The target is an anti-sigma factor from Amycolatopsis: MVRTLTHGVVSRAEFGLDAISDAKMAVDEACSQLVQPAALGAVLLCVFHEVPEGIAVSISTRTTTPFLPSETTFGWHVLTTLAGSVAARCEPIPGEMGGTTTIDLVLAPGTSDG

The starting antibody Fv, numbered sequentially along each chain, is: VH: EVQLVESGGGLVQPGGSLRLSCATSGYTIDDYAIHWMRQAPGKGLEWVAGINPKYDEISHNQRFMDRFTISVDKSTSTAYMQMNSLRAEDTAVYYCARFDYDEDEKIMVGLGVWGQGTLVTVSS VL: DIQMTQSPSSLSASVGDRVTITCRASQDVQKFLNWYQQKPGKAPKLLIYYASNLQSGVPSRFSGSGSGTDYTLTISSLQPEDFATYYCQQYGSLPLTFGQGTKVEIK

Predicted complex (target, then binder):
């Protein structure tokens, strides 16, 4: 489902074919990083919006403990390779030991005609 | 001024029970999780359990979960730990602490405010 | 469980010395790591949170650094009131776990 939505958003922003593939892979990897730390019953929220550099995507979930993706993993390397920028943040939720973890991506449209 | 004050410690024989209290003041108890730690004499610190008081969600160290139960009374702003089937190895100072965060910086602080501790001695 | 190993277990130092204590986690704790100071008969006092943030009211001679599994507490110029036991503690995974402590003694 997330792959299909990503495809639609970046296609409407006129990303090149390689950039569409990279965007789908980056969003998929970001989502997979948040599945394990997600609290029981938490949902993944994906928000897309246009920025001058392309499409900004925020992928977030509620976690059981404070969590940030490890920057030393292969999955993080995939994100930094495929996205124009990658960042993560963990924000508190009042009364909880866990919080909201967000992975922020900027997806570049690539060079369809140069 | 944020304060946490433990009480209810004392001398108890093996197999006995105690209820510890953590009285909180200076903040709204629903806004922060409360955690219990212990420290045996001359030893390091060990986490026992934590509670999200808004939803009564409890996290347990599996070593204690059959014998120790935590709760919160929001009307008195007090957290509790019921300790049952006590053993000599449970002799320790017990601390409560608040799991803090910085709203301005959006950073989770962890165990930022501690009480002074209450001593539990389990001895025949 | 994430094991936290401090080095050294104890050290002797003089006032004015630079002191460094290390903490190694058995797994990546993503900078969710605190340093505490504890004096005899007192509760632990938070010094550093999130690996490198100085708690309000803590002197600037204390600093923290590190990422992944390796973290360091530094006291740039040891003062008489700094003789205490220091603990690292991770809060990125349950159960919360502490290092075994480092006792800093006067030489």
């Amino acid at each position: 489902m997330v792959r299909t939505l990503t495809h639609g958003v970046v296609s409407r922003a006129e990303f090149g074919l390689d950039a569409i593939s990279d965007a789908k892979m980056a969003v998929d990897e970001a989502c997979s990083q948040l599945v394990q730390p997600a609290a029981l019953g938490a949902v993944l929220l994906c928000v897309f919006h246009e920025v001058p550099e392309g499409i900004a995507v925020s992928i977030s979930t509620r976690t059981t403990t404070p969590f940030l993706p490890s920057e030393t993993t292969f999955g993080w390397h995939v994100l930094t390779t495929l996205a124009g920028s990658v960042a993560a943040r963990c924000e508190p939720i009042p009364g909880e030991m866990g919080g909201t973890t967000t992975i922020d991506l900027v997806l570049a449209p690539g060079t369809s005609d140069g | 001024e944020v304060q946490l004050v433990e009480s209810g410690g004392g001398l108890v024989q093996p197999g006995g029970s105690l209820r510890l209290s953590c009285a909180t003041s200076g903040y709204t108890i629903d806004d922060y999780a409360i955690h219990w730690m212990r420290q045996a004499p001359g030893k390091g610190l060990e986490w026992v359990a934590g509670i999200n008081p808004k939803y009564d969600e409890i996290s347990h160290n599996q070593r204690f979960m059959d014998r120790f139960t935590i709760s919160v009374d929001k009307s008195t702003s007090t957290a509790y730990m019921q300790m049952n089937s006590l053993r000599a190895e449970d002799t320790a100072v017990y601390y409560c602490a608040r799991f803090d965060y910085d709203e301005d910086e959006k950073i989770m602080v962890g165990l930022g405010v501690w009480g002074q501790g209450t001593l539990v001695t389990v001895s025949s | 469980d994430i094991q936290m190993t401090q080095s050294p277990s104890s050290l002797s130092a003089s006032v004015g010395d630079r002191v460094t204590i290390t903490c190694r986690a058995s797994q990546d704790v993503q900078k969710f790591l605190n340093w505490y100071q504890q004096k005899p008969g007192k509760a632990p006092k938070l010094l550093i949170y999130y690996a490198s943030n100085l708690q309000s009211g803590v002197p600037s001679r204390f600093s923290g650094s590190g990422s992944g599994t390796d973290y360091t507490l530094t006291i740039s110029s040891l003062q008489p009131e700094d003789f205490a036991t220091y603990y690292c503690q991770q809060y990125g995974s349950l159960p919360l776990t502490f290092g075994q402590g480092t006792k800093v003694e006067i030489k």

All structures here are modeled, and every effect on binding is a prediction rather than a measurement.

Heavy p.Phe99Glu + light p.Leu96Phe scores far below the starting design, the initial baseline. Heavy Phe99 in CDR-H3 rests on target Pro66 and Met97, and light Leu96 in CDR-L3 meets the same methionine. The variant cannot be placed reliably on the target. Burying a carboxylate against these nonpolar residues is probably costly, though the added ring may also crowd the site.

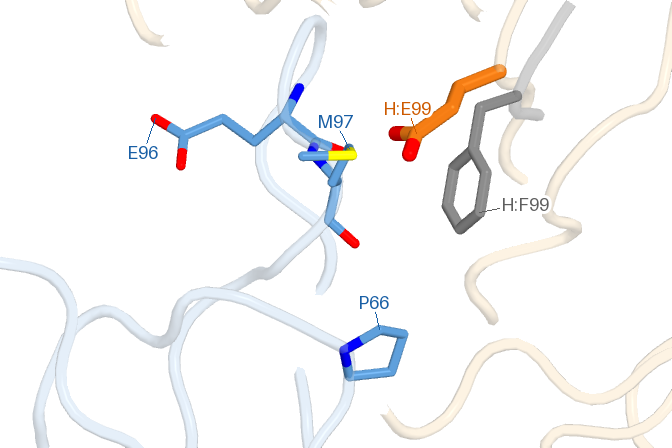
Heavy p.Phe99Glu is shown with target Pro66, Glu96 and Met97, with the old side chain gray, the new one orange and the target residues blue. Only one of the repeated predictions is pictured each time, with dashes for its possible hydrogen bonds; the text follows the consensus of the predictions, so the two can differ.

For heavy p.Phe99Arg + light p.Leu94Gly, predicted affinity is much lower, and the binding geometry is uncertain. A positive charge now replaces the ring, while glycine removes the CDR-L3 side chain that lies against target Thr65 and Met97. Either substitution could disrupt the hydrophobic enclosure of that methionine.

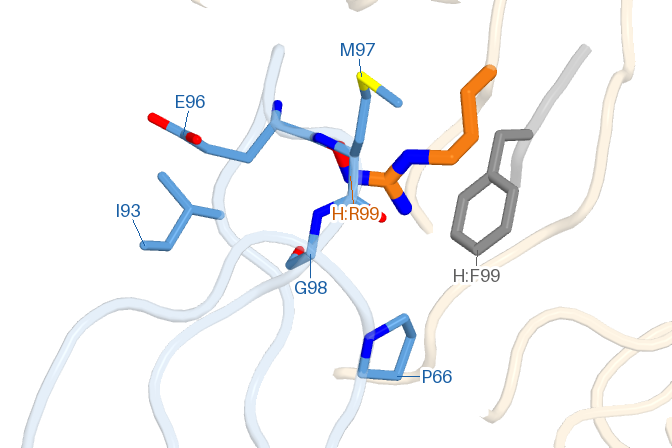
Heavy p.Phe99Arg appears beside target Pro66, Glu96 and Met97.

Heavy p.Met108Phe + light p.Phe32Asp is disfavored by the calculation. In the baseline, heavy Met108 in CDR-H3 reaches target Pro66, Cys90, Pro92, Gly98 and Gly99, while light Phe32 in CDR-L1 covers target Pro66, Phe67, Leu68 and Cys90. No dependable complex emerges. Aspartate seems a poor partner for this nonpolar patch, but its effect cannot be separated from that of the stiffer heavy-chain residue.

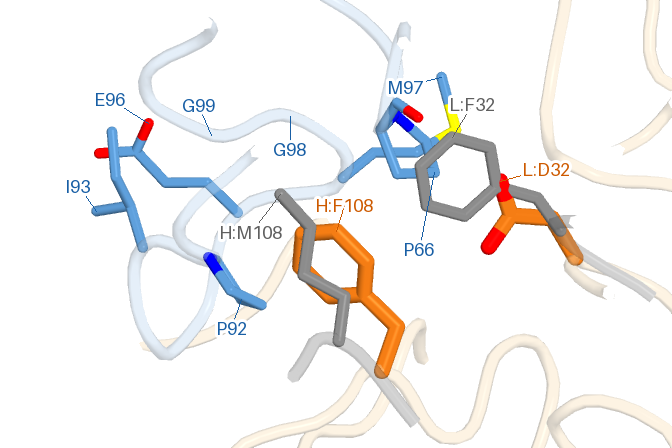
Heavy p.Met108Phe + light p.Phe32Asp is drawn with target Pro66, Pro92, Gly98 and Gly99.

Light p.Gln30Asp + p.Phe32Ser is computed to be strongly unfavorable. Both original CDR-L1 residues lean on target Leu68. The new contacts are uncertain, but two short, polar side chains would plausibly leave that leucine and its neighbors uncovered.

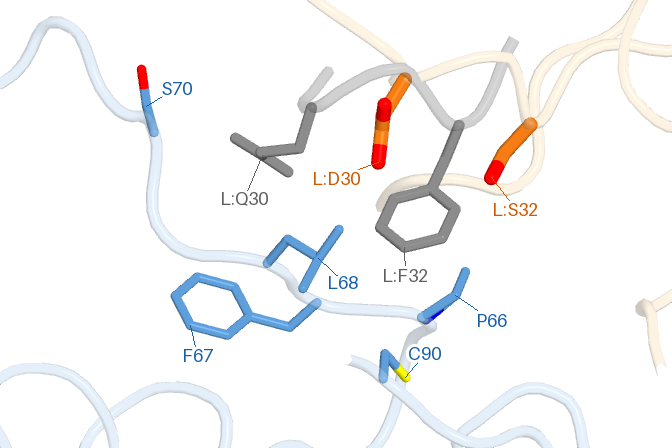
Light p.Gln30Asp + p.Phe32Ser is shown with target Pro66, Phe67, Leu68 and Cys90.

Light p.Ser93His scores above the baseline and is carried forward. This CDR-L3 position only grazes target Thr65 with either side chain, so the contacts do not explain the gain.

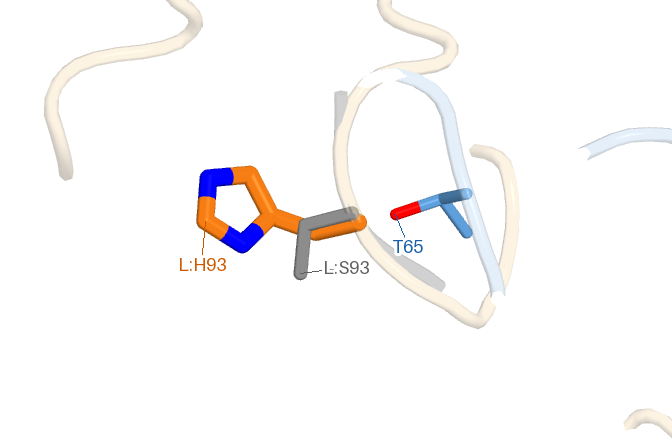
Light p.Ser93His appears next to target Thr65.

Heavy p.Tyr55Arg + light p.Tyr50Phe is favored by the calculation, and both substitutions join the baseline. Heavy Tyr55 in CDR-H2 has no lasting target contact, whereas arginine forms a salt bridge with target Glu96 and lies against target Arg62 despite their like charges. Heavy Asn52 also gains a hydrogen bond to that glutamate. Light position 50 in CDR-L2 merely brushes target Leu68 before and after. The salt bridge is the likelier source of the gain, although neither substitution is tested alone.

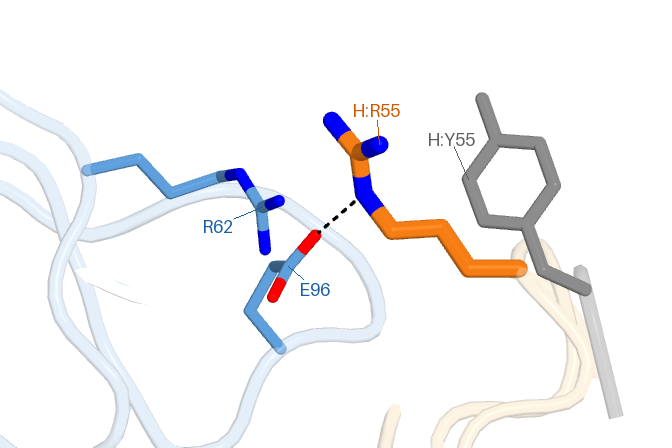
Heavy p.Tyr55Arg is drawn with target Arg62 and Glu96.

With heavy p.Met108Trp, predicted affinity is essentially unchanged, and methionine stays. Tryptophan keeps contact with target Pro66 and Pro92, reaches Cys90 and Glu91, and hydrogen-bonds to the target backbone at Met97 and Gly98. However, heavy Phe99 loses target Pro66, light Phe32 loses target Leu68, and heavy Asn52 loses its bond to target Glu96. The larger ring may be gaining contacts at its neighbors' expense.

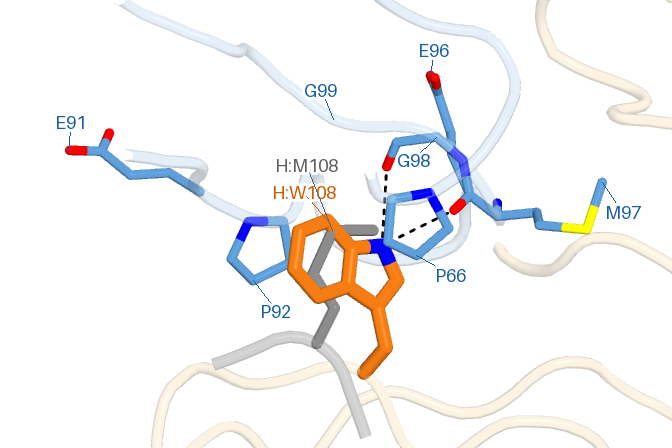
Heavy p.Met108Trp is shown among target Pro66, Glu91, Pro92, Met97 and Gly98.

Light p.Gln30Asn + p.Gly92Met is computed to be favorable and becomes the baseline. Light Asn30 still rests on target Leu68 and adds hydrogen bonds to the target backbone at Leu68 and Pro69. In CDR-L3, light Met92 retains the glycine's backbone hydrogen bond to target Thr65 and adds a side chain against target Phe67. A better-placed amide and extra nonpolar contact could both contribute.

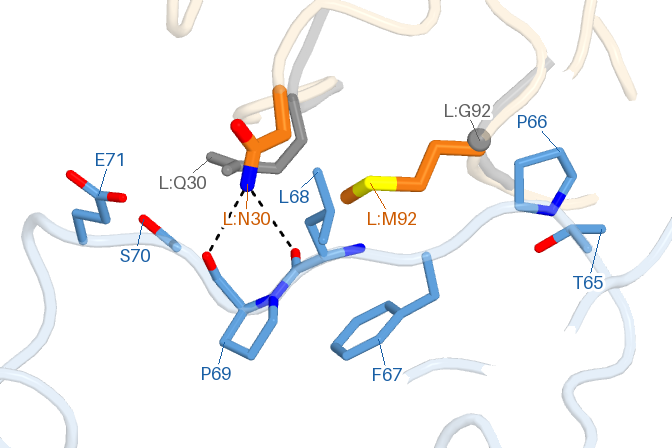
Light p.Gln30Asn + p.Gly92Met appears with target Thr65, Phe67, Leu68 and Pro69.

Heavy p.Ser59Lys + light p.Met92Trp scores far below this baseline. Heavy Ser59 in CDR-H2 only skims target Thr64 and Met97, while light Met92 meets target Phe67. The variant has no trustworthy bound structure. Lysine may bring charge too near the target methionine, or the rigid indole may not fit where a flexible side chain does.

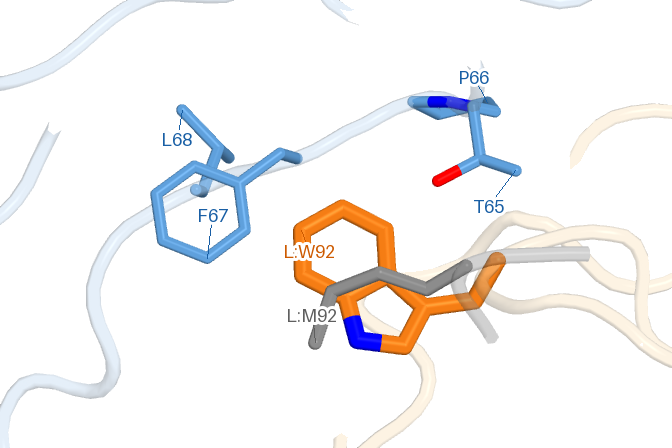
Light p.Met92Trp is drawn with target Thr65, Pro66, Phe67 and Leu68.

Light p.Phe32Val lowers predicted affinity. Valine keeps target Leu68 but no longer reaches target Pro66, Phe67 or Cys90. Because this substitution comes alone, it suggests that being hydrophobic is not enough here and that the breadth of the ring matters.

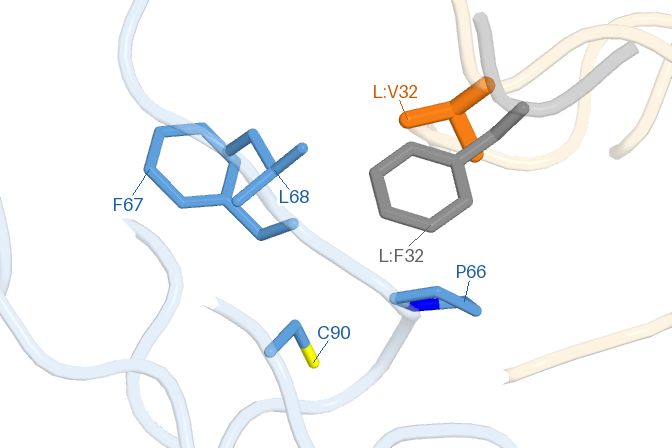
Light p.Phe32Val is shown with target Pro66, Phe67, Leu68 and Cys90.

Light p.Phe50Gly scores about level with the baseline and is not kept. Removing the ring ends a glancing contact with target Leu68, which suggests that this phenylalanine contributes little.

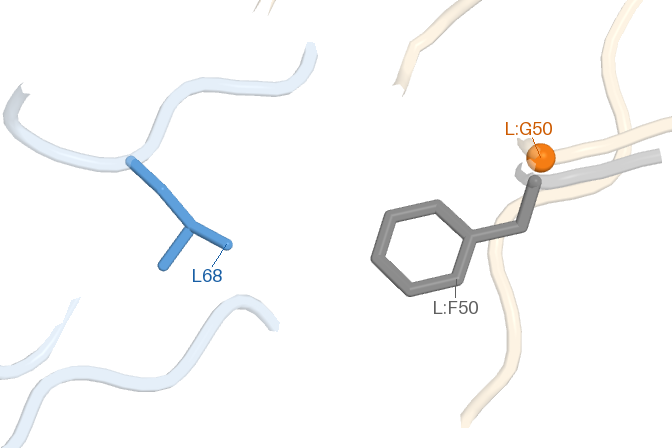
Light p.Phe50Gly appears with target Leu68.

Heavy p.Ala33His is strongly disfavored by the calculation. The CDR-H1 alanine touches target Glu96, and histidine adds packing against target Met97 and a hydrogen bond to its backbone. Meanwhile, heavy Asn52 loses its own bond to that backbone and exchanges packing on target Glu96 for a hydrogen bond, and heavy Arg55 stops resting on target Arg62. The extra bulk probably unsettles CDR-H2.

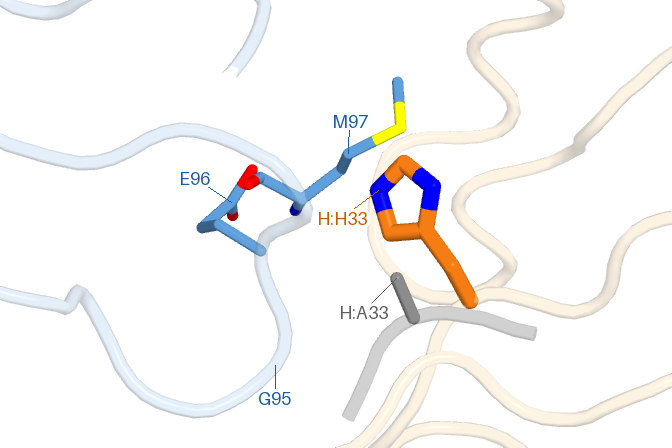
Heavy p.Ala33His is drawn with target Gly95, Glu96 and Met97.

Heavy p.Phe99Leu is computed to be unfavorable. Leucine holds on to target Met97 but trades target Pro66 for Glu96, and the backbone bond to target Gly95 shifts from heavy Asp31 to heavy Ala33. The ring seems better shaped to span the proline and methionine, consistent with the earlier charged replacements.

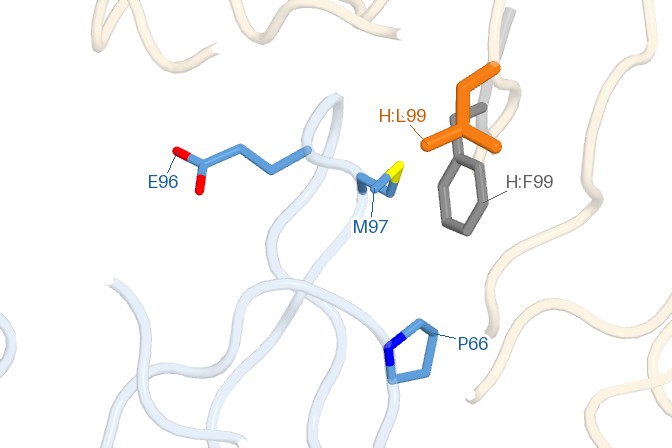
Heavy p.Phe99Leu is shown beside target Pro66, Glu96 and Met97.

For heavy p.Asp31Phe + p.Tyr101Gly, predicted affinity is lower. Heavy position 31 in CDR-H1 gives up its backbone bond with target Gly95 to heavy Ala33, and the new ring hardly engages the target. Glycine in CDR-H3 removes the tyrosine's contact with target Pro92 and Pro94. Aromatic rings pair well with prolines, so that loss is a plausible cause, though it is not isolated.

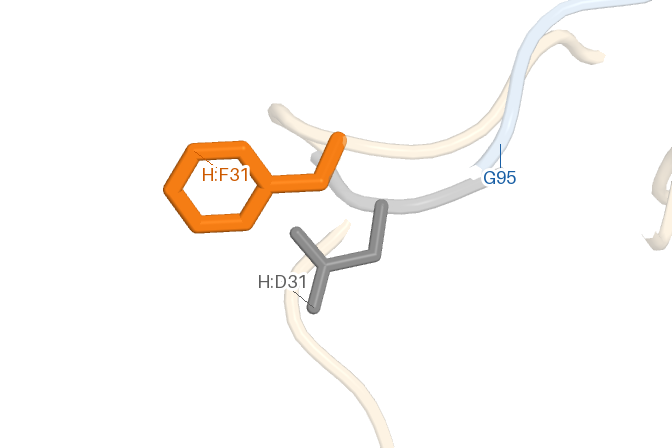
Heavy p.Asp31Phe appears with target Gly95.

Heavy p.Asp31Gly + light p.Tyr91Lys scores below the baseline. The bond to target Gly95 again passes to heavy Ala33. Light Tyr91 in CDR-L3 sits against target Pro66, whereas lysine only grazes that proline and target Thr65. A looser CDR-H1, the missing ring or both may be responsible.

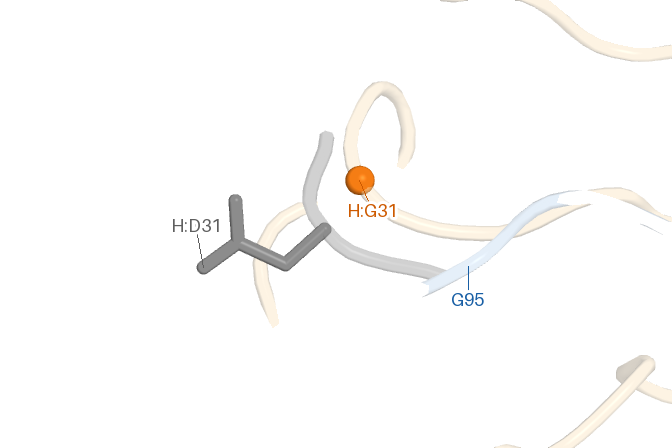
Heavy p.Asp31Gly is drawn with target Gly95.

Heavy p.Asn52Lys is computed to be highly unfavorable. Lysine stays against target Glu96 but lacks the asparagine's hydrogen bond to the backbone of target Met97, and heavy Glu57 loses its salt bridge with target Arg62. The lysine forms no salt bridge of its own, so a compact amide appears to suit this site better than a long cation.

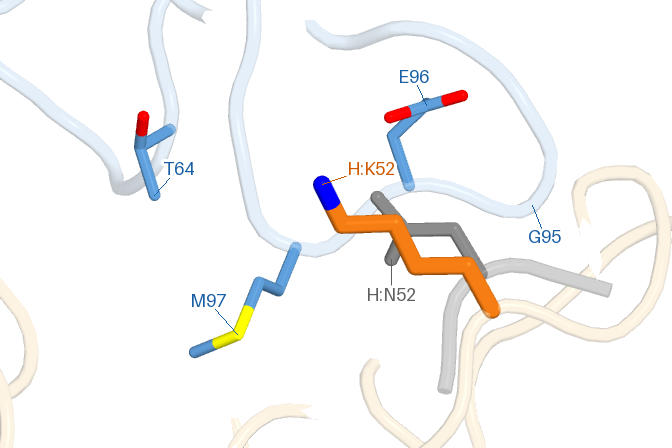
Heavy p.Asn52Lys is shown with target Thr64, Gly95, Glu96 and Met97.

The best design overall combines heavy p.Tyr55Arg with light p.Gln30Asn + p.Tyr50Phe + p.Gly92Met + p.Ser93His. It scores far above the start, and its interface is modeled with confidence.

Its sequence is: VH: EVQLVESGGGLVQPGGSLRLSCATSGYTIDDYAIHWMRQAPGKGLEWVAGINPKRDEISHNQRFMDRFTISVDKSTSTAYMQMNSLRAEDTAVYYCARFDYDEDEKIMVGLGVWGQGTLVTVSS VL: DIQMTQSPSSLSASVGDRVTITCRASQDVNKFLNWYQQKPGKAPKLLIYFASNLQSGVPSRFSGSGSGTDYTLTISSLQPEDFATYYCQQYMHLPLTFGQGTKVEIK

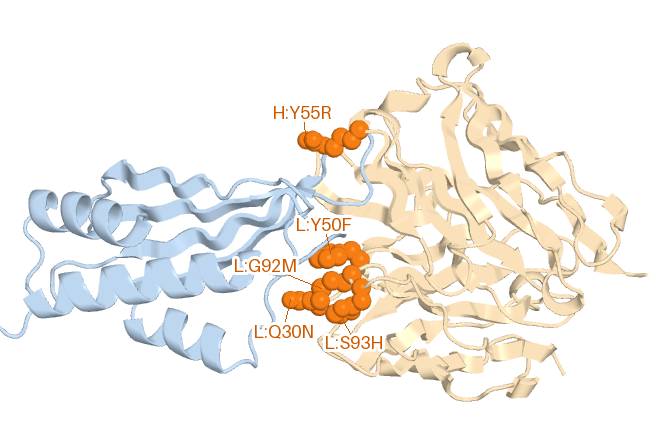
The whole final complex shows the target in pale blue and the binder in pale orange, with side chains that differ from the start as orange spheres.

Against this target, the predictions favor broad nonpolar cover for two loops. Light Phe32, Tyr91 and Met92 cover the target's Pro66 to Leu68 stretch, heavy His35 and light Leu94 and Leu96 surround target Met97, and heavy Phe99 bridges the two. Phenylalanine is preferred to the smaller aliphatic residues tried at light 32 and heavy 99. Heavy Tyr101 and Met108 extend the cover around target Pro92, with no predicted benefit from tryptophan at 108.

Around this core, the predictions favor short amides that reach the target backbone, at heavy 52 and probably light 30, and apparently an arginine at heavy 55 facing target Glu96. Histidine is favored at light 93 for no evident structural reason, while light 50 tolerates losing its ring. They argue against placing charges in the nonpolar core, stripping its side chains, or putting histidine at heavy 33 or lysine at heavy 52. New contacts appear most useful when they leave the existing core in place.